# Reading an Hfq minibinder, swap by swap

Our starting design is a 69-residue minibinder modelled against Hfq, an RNA-binding protein from an unclassified Paenibacillus.

Target sequence: MKHNKPIIQDHFLNQCRKERTLLRIYLKNGVPINGHLTEYDSFTLLILDNGKQHFIYKQAVASIIPVKPIILPPMEILEHGDRQDRFFTQCQAGKIPLTVYLISGKPLIGTISHFDTFTMVLNGKGGQQSFIYKHAVSTISPARKVTIK

Starting binder: DDEGTITFNRTPEALKIEDRIYFLLHLWDKGDRSKKNLNEIYRLRRELKPLVNEFTINFVSKFIDYVLN

Predicted starting complex, target first:
Amino acid sequence: MKHNKPIIQDHFLNQCRKERTLLRIYLKNGVPINGHLTEYDSFTLLILDNGKQHFIYKQAVASIIPVKPIILPPMEILEHGDRQDRFFTQCQAGKIPLTVYLISGKPLIGTISHFDTFTMVLNGKGGQQSFIYKHAVSTISPARKVTIK
Amino acid sequence: DDEGTITFNRTPEALKIEDRIYFLLHLWDKGDRSKKNLNEIYRLRRELKPLVNEFTINFVSKFIDYVLN
């Protein structure tokens, strides 16, 4: 069993595929792709949009916004993680509003509900759920000071 | 640089190196497990380290460890 498990990513993607949820996928360059997820593996997503297929490397993806929020399992508290893990844990526990700036410059605002080693999930205005790949994040600015213990 | 703000220092140069690491890790995952490519992954991480901060290099290191192990 590997320590760096993408548990939240796997649950999120599997539910999107299973429910055929309509997704808006933003690439790192800001380009949107709409469709539903039909298959995925560790590195790739296959998106179907009115019969057109998009084969997408996860490394090219910044965020995924489902039309209907995905219900995710409760997270275990990570008390012994590194500084990054503790930052996210404290933001989650304190329901601290975050502004997440993507490398495209696009800001996403919300509170973190779930995260794993490689991804995070923000709940924003109007109940919008943003699934974000950490590889596409430039800056995270909390609305309140966070002490990283 | 700001209190409570986390910055990943992802310049275009750093992003190119991350993409190359990702590509080599993809090849490894698909069974192309040459020593040459493995050495290149670690060389690229070494090249990346001075260009980024601790959050980025830790993230990349965790991803390398996940795929290789």

Every structure and outcome here is computed, and none has been tested experimentally.

The binder lays a short strand along target S138 and I140, pairing backbone to backbone. Its first helix covers target F43 and Y57, while its third rests on target F118 and reaches target R83 and Q84.

Each step is compared with the parent, the best design so far. Residues belong to the binder unless marked as the target's.

## Step 1: D65T

D65, in the third helix, grazes target N4. If we swap in threonine, does the predicted hold change?

Result: Not really; it is about the same, and the parent stays.

T65 also just brushes target N4, so this peripheral charge seems to matter little.

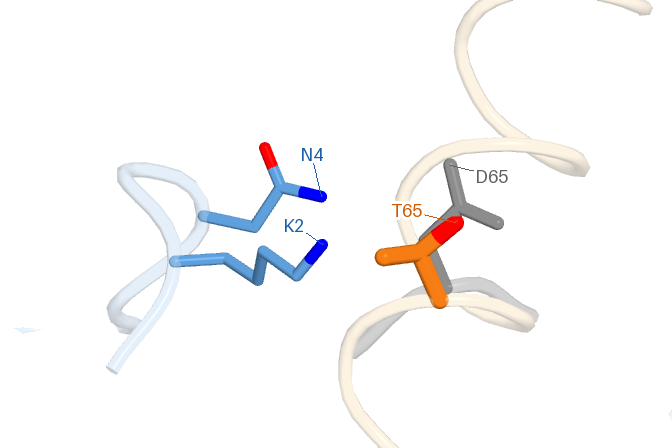
D65T near target K2 and N4, with the old side chain gray, the new one orange and target residues blue. Each close-up shows one of several predicted models, with close polar atoms joined by dashes; the description keeps to bonds found in a majority of the models.

## Step 2: G4L

G4, in the N-terminal loop, skims target F87, I140, P142 and V146. Statement: G4L would impair predicted recognition. True?

Result: Not true; it stays about level, and we keep glycine.

L4 packs against target F87 and I148, and I6 gains target Q84. However, F8 loses its packing on target S138, as does Y66 on target N4. Gains and losses may cancel.

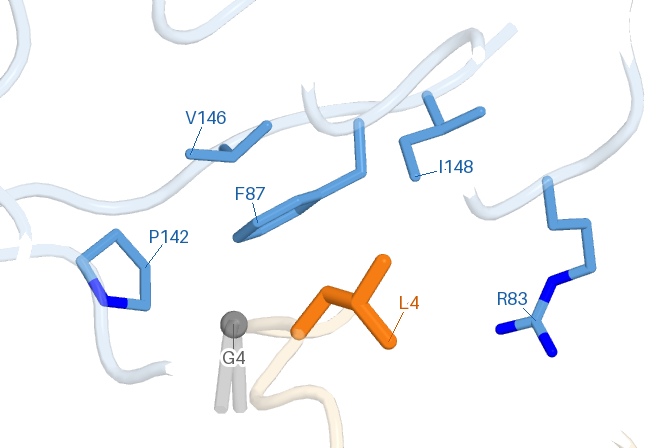
G4L with target R83, F87, P142, V146 and I148.

## Step 3: F63P

F63, in the third helix, lies against target F43 and F118. Does F63P weaken predicted binding?

Result: Yes, severely, and the swap is dropped.

The variant cannot be placed with confidence. Proline lacks the backbone NH that a helix uses for hydrogen bonding, so it probably distorts this part of the binding face.

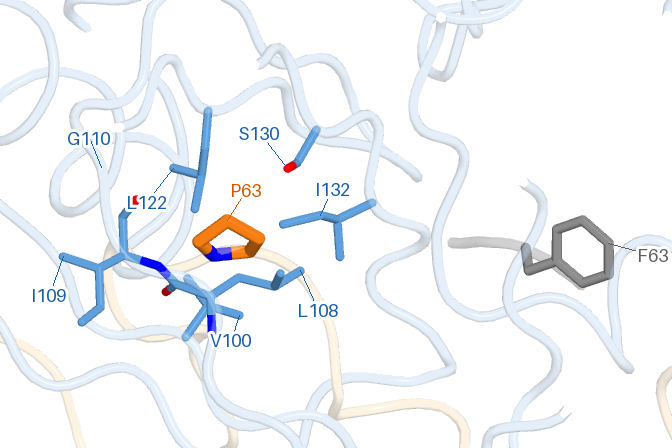
F63P laid onto the parent's pose, with target V100, L108, I109, L122 and I132.

## Step 4: Y66V

Near the end of the third helix, Y66 touches target K2, N4, P6 and F118, with a backbone hydrogen bond to that K2. With Y66V, is the binder expected to hold on differently?

Result: Yes, its modelled hold loosens. Tyrosine stays.

V66 retains only target F118, and F8 loses its packing on target S138. Valine is probably too short to reach the target's N-terminal segment.

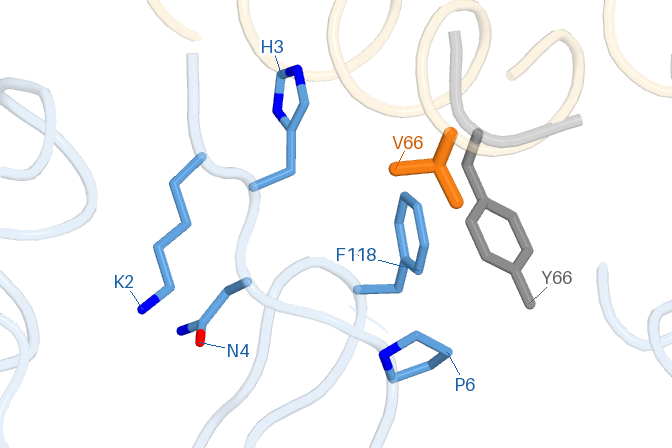
Y66V with target K2, H3, N4, P6 and F118.

## Step 5: F55E

F55, in the third helix, leans on target Q84 and makes a backbone hydrogen bond to it. Claim: F55E would impair predicted recognition. True?

Result: Not true; it improves greatly, and this becomes the parent.

E55 forms a salt bridge with target R83 and hydrogen-bonds to target Q84. A carboxylate likely suits this polar, positive spot better than a ring. The gain comes even though E54 gives up its bridge to target R83, K62 its bridge to target D85, and F8 its packing on target S138.

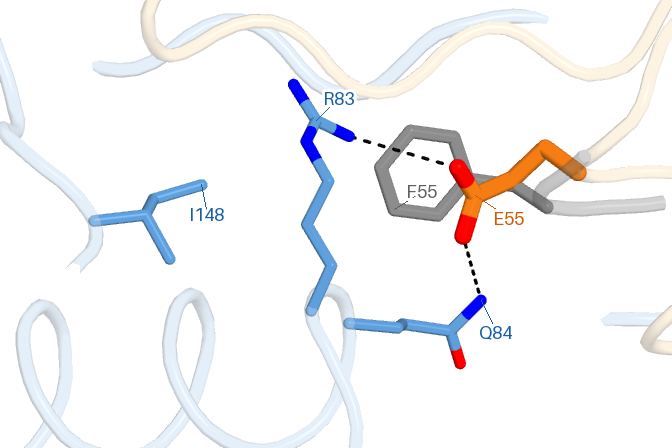
F55E with target R83, Q84 and I148.

## Step 6: E3L + L15F + F59D

Loop residue E3 grazes target K145 and V146, and L15 in the first helix touches target I103. In the third helix, F59 nestles against target F118, K134 and H135. Do these swaps weaken predicted binding?

Result: Yes, by a wide margin. None is kept.

L3 packs on target K145 and F15 still meets target I103. D59 trades the ring's packing for a hydrogen bond to target Q84. That lost packing is the likeliest cause, though the swaps are not tested separately.

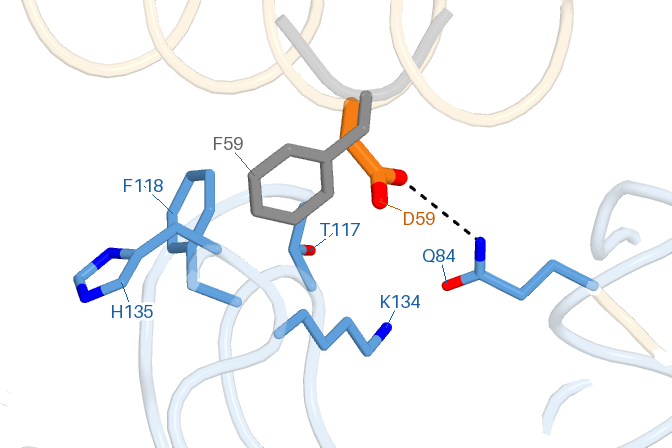
F59D with target Q84, T117, F118, K134 and H135.

## Step 7: F8M

On the strand, F8 rests on target V137 and pairs with the backbone of target S138. Does methionine here change the modelled grip?

Result: Yes, the predicted grip weakens, so F8 remains.

The backbone pairing survives, but the packing on target V137 goes, along with R10's hydrogen bond to the target K134 backbone. A flexible methionine may fill this space less well than the ring.

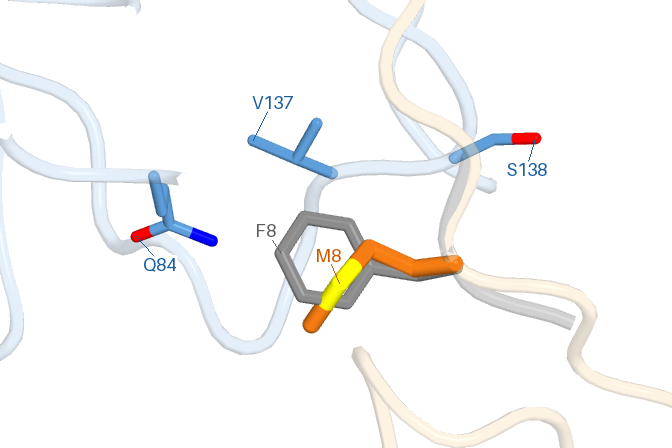
F8M with target Q84, V137 and S138.

## Step 8: K62Y

K62, in the third helix, forms a salt bridge with target D82 and touches target T117. Statement: K62Y would impair predicted recognition. True?

Result: True, it suffers, and lysine is retained.

Y62 hydrogen-bonds to target D82 but no longer packs on target T117. A neutral hydroxyl is probably a poor substitute for a positive charge beside this aspartate.

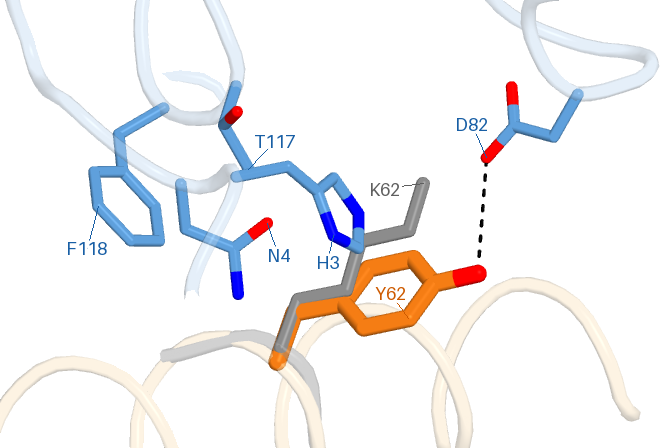
K62Y with target N4, D82, T117 and F118.

## Step 9: T5V

Just before the strand, T5 lightly touches target R83 and the stretch from target T139 to P142. Does T5V weaken predicted binding?

Result: No, it strengthens it, and V5 is carried forward.

V5 makes a backbone hydrogen bond to target R83. D1 now packs on target T147, while D2 packs on target I148 and pairs with its backbone. Valine's side chain cannot hydrogen-bond, so the benefit may be indirect, settling the binder's tail against the target's.

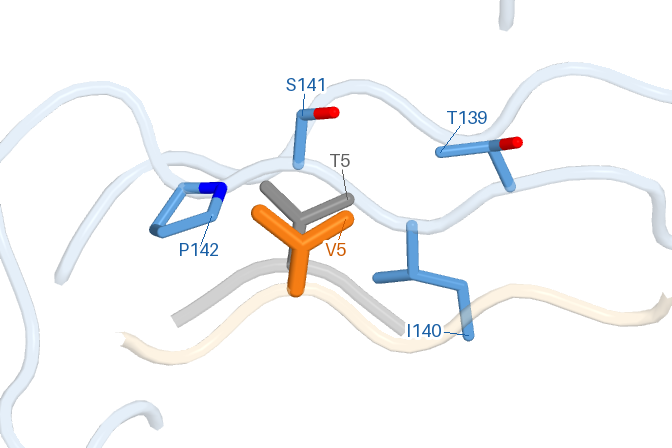
T5V with target T139, I140, S141 and P142.

## Step 10: D1N + F8V + E18P

D1 touches target T147, F8 sits at target V137 and S138, and E18 in the first helix has no lasting contact. With all three swapped, does the predicted hold change?

Result: Yes, it falls sharply. The parent stands.

No reliable pose emerges. Proline may disrupt the helix and valine may underfill the space left by F8, but their effects cannot be separated.

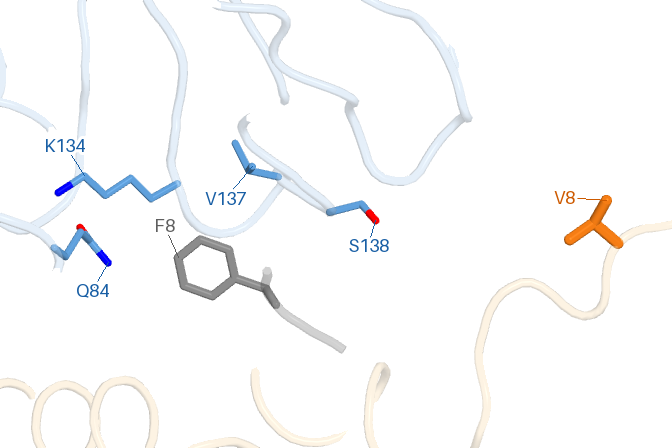
F8V laid onto the parent's pose, with target Q84, K134, V137 and S138.

## Step 11: D19Y + Y22L + K62L

In the first helix, D19 forms a salt bridge with target K28 and a hydrogen bond with target Q59, which Y22 also touches. K62 meets target D82 and T117. Claim: these swaps would impair predicted recognition. True?

Result: True, and heavily. All are discarded.

The binder's placement becomes uncertain. Removing the charged partners of target K28 and D82 is a plausible cause, though Y22L may contribute too.

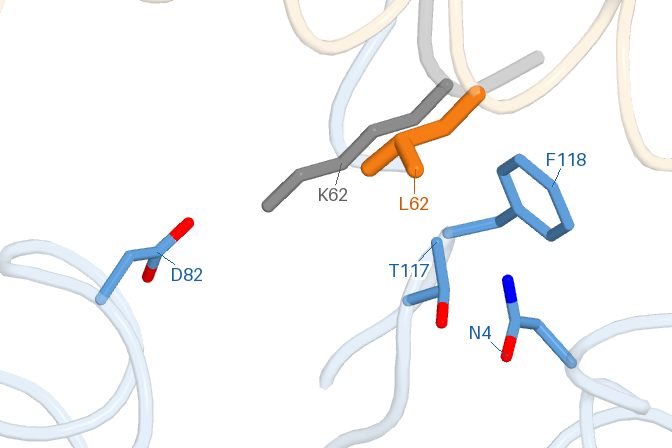
K62L with target N4, D82, T117 and F118.

## Step 12: E3Q + H26L + F63Y

E3 now has a salt bridge to target K145 and a backbone hydrogen bond to target R83. H26, in the first helix, lies on target F43 and Y57, and F63 on target F43 and F118. Does this trio weaken predicted binding?

Result: Yes, it does, and the parent is unchanged.

L26 keeps histidine's partners, while Y63 keeps only target F118. Q3 merely brushes target K145 and V146, D1 loses target T147, and D2 loses target R83. A looser tail could explain the decline, but no swap is isolated.

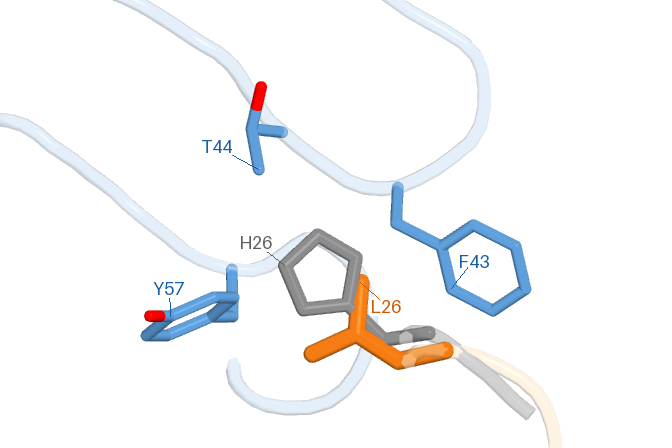
H26L with target F43, T44 and Y57.

## Step 13: H26F + N37L + F63K

H26 and F63 both touch target F43, and reach target Y57 and F118 respectively. N37, in the second helix, makes no regular contact. If we swap all three, does the modelled hold change?

Result: Yes, it is predicted to tighten. All three enter the parent.

F26 packs on target F43 and Y57, L37 stays clear, and K63 touches only target F118. E3 loses its bridge to target K145. Phenylalanine may suit the aromatic patch, but the contacts do not explain the gain or show which swap earns it.

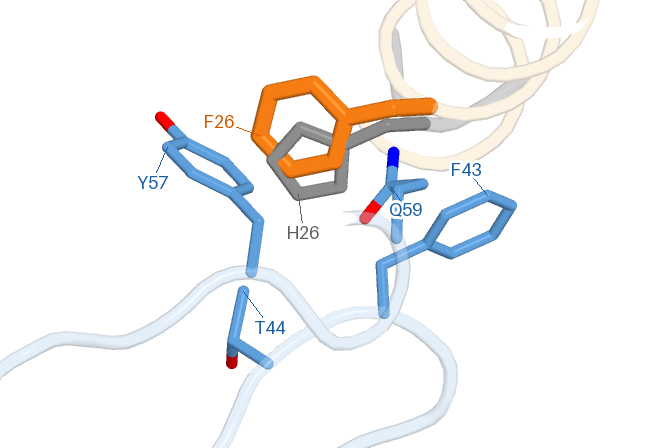
H26F with target F43, T44, Y57 and Q59.

## Step 14: L25F

L25, in the first helix, sits against target F43. Statement: L25F would impair predicted recognition. True?

Result: True, it declines, so leucine stays.

F25 still touches target F43, but neighbouring F26 no longer does. Y22 gains packing on target Y57 and hydrogen bonds to the target backbone at F43 and K58. The added ring may crowd the patch and displace F26.

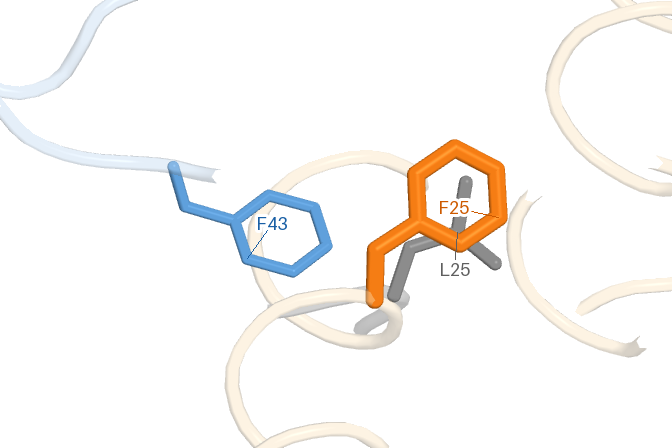
L25F with target F43.

## Step 15: E55Q

E55 pairs its charge with target R83 and hydrogen-bonds to target Q84. Does E55Q weaken predicted binding?

Result: Yes, it does. We keep glutamate.

Q55 preserves the hydrogen bond but loses the salt bridge, and D2 loses its packing on target R83 and its hold on target I148. Since glutamine is nearly the same shape, this suggests that the charge itself matters, in line with step 5.

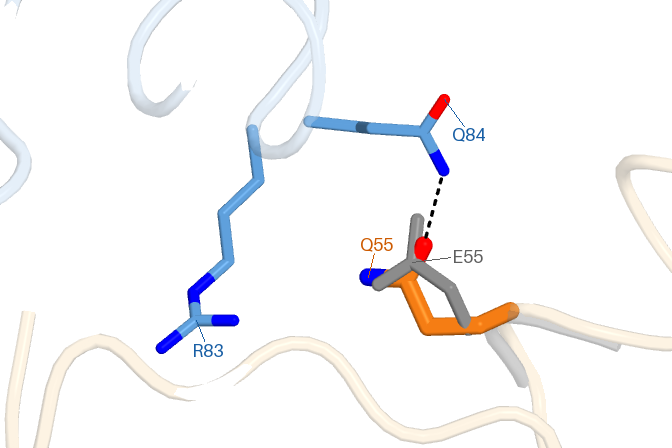
E55Q with target R83 and Q84.

## Step 16: F26R + F59Y + K63F

F26 covers target F43 and Y57, F59 meets target F118, K134 and H135, and K63 touches target F118. With these swaps, is the binder expected to hold on differently?

Result: Not really; the prediction is much the same, and the parent stays.

R26 and Y59 keep their predecessors' partners, and F63 regains target F43. Y22 adds a hydrogen bond to that residue's backbone, and K62 touches target N4. These positions seem to accept several large side chains, although opposing effects could be cancelling.

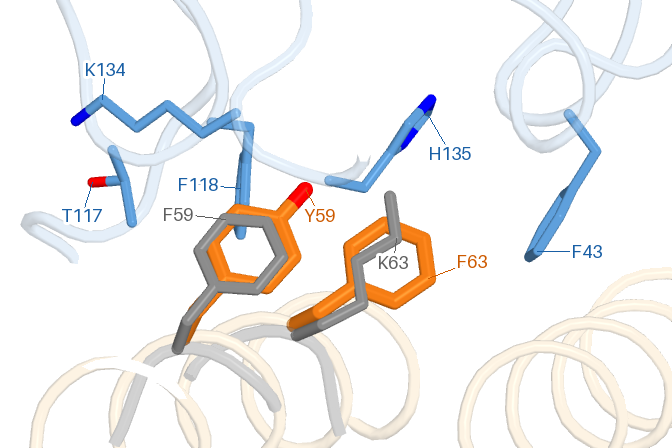
F59Y + K63F with target F43, T117, F118, K134 and H135.

## Step 17: I6V + E18D + F23Y

On the strand, I6 packs against target Q84, F87 and I140, and pairs with the I140 backbone. In the first helix, E18 grazes target H135 and F23 has no persistent contact. Claim: these swaps would impair predicted recognition. True?

Result: True, it worsens, and none is adopted.

V6 loses target Q84 but keeps the rest. D18 hydrogen-bonds to target Q59, Y23 stays clear, and Y22 gains target Y57 and the target F43 backbone. Trimming I6 may cost more than these additions return, though the blame could be shared.

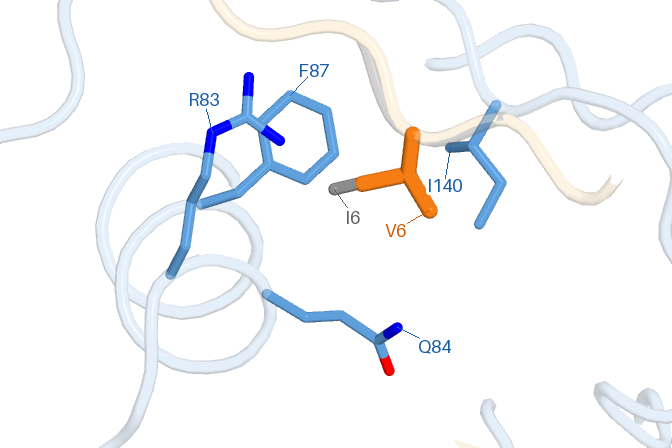
I6V with target R83, Q84, F87 and I140.

## Step 18: F8L + R10L + K63Q

F8 sits at target V137 and S138, and K63 at target F118. In the loop after the strand, R10 packs on target I103 and H135 and hydrogen-bonds to the target backbone at K134, H135 and V137. Does this combination weaken predicted binding?

Result: Yes, drastically. The parent is retained.

L8 and Q63 keep their partners, but L10 makes no lasting contact. D2 also loses target R83 and its backbone pairing with target I148. Leucine cannot donate arginine's side-chain hydrogen bonds, making R10L the leading suspect, though it is not tested alone.

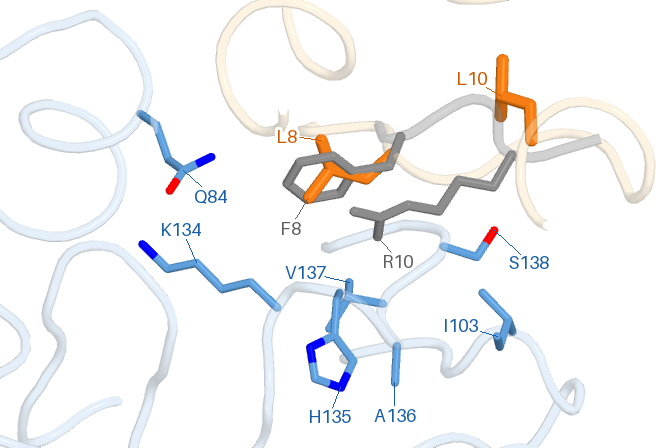
R10L + F8L with target I103, K134, H135, V137 and S138.

## The final design

The best design comes from step 13 and carries T5V + H26F + N37L + F55E + F63K. It is predicted to bind far better than the start, with a confidently modelled interface.

Final binder: DDEGVITFNRTPEALKIEDRIYFLLFLWDKGDRSKKLLNEIYRLRRELKPLVNEETINFVSKKIDYVLN

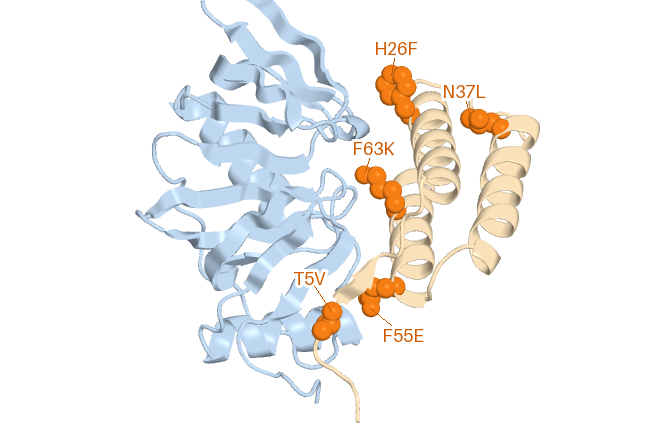
The final complex, with the target pale blue, the binder pale orange and side chains that differ from the start as orange spheres.

## What this target wants

The predictions favor a strand paired with target S138 and I140, bearing full-sized hydrophobic side chains such as I6 and F8. Ahead of it, V5 appears to help the tail settle along the target's C-terminus. After it, R10 supplies hydrogen bonds to the target backbone.

They also favor matched charges. The clearest case is E55 facing target R83, followed by K62 facing target D82. D19 and K30 pair with target K28 and D41, though neither is tested alone.

Around target F43, Y57 and F118, the modelled interface uses L25, a large side chain such as F26, and aromatic rings at 59 and 66. Position 63 can be lysine or phenylalanine in the combinations tried.

The predictions argue against proline in the contacting helices, neutralizing the charges at 55 or 62, shrinking Y66, and crowding target F43 with a ring at 25.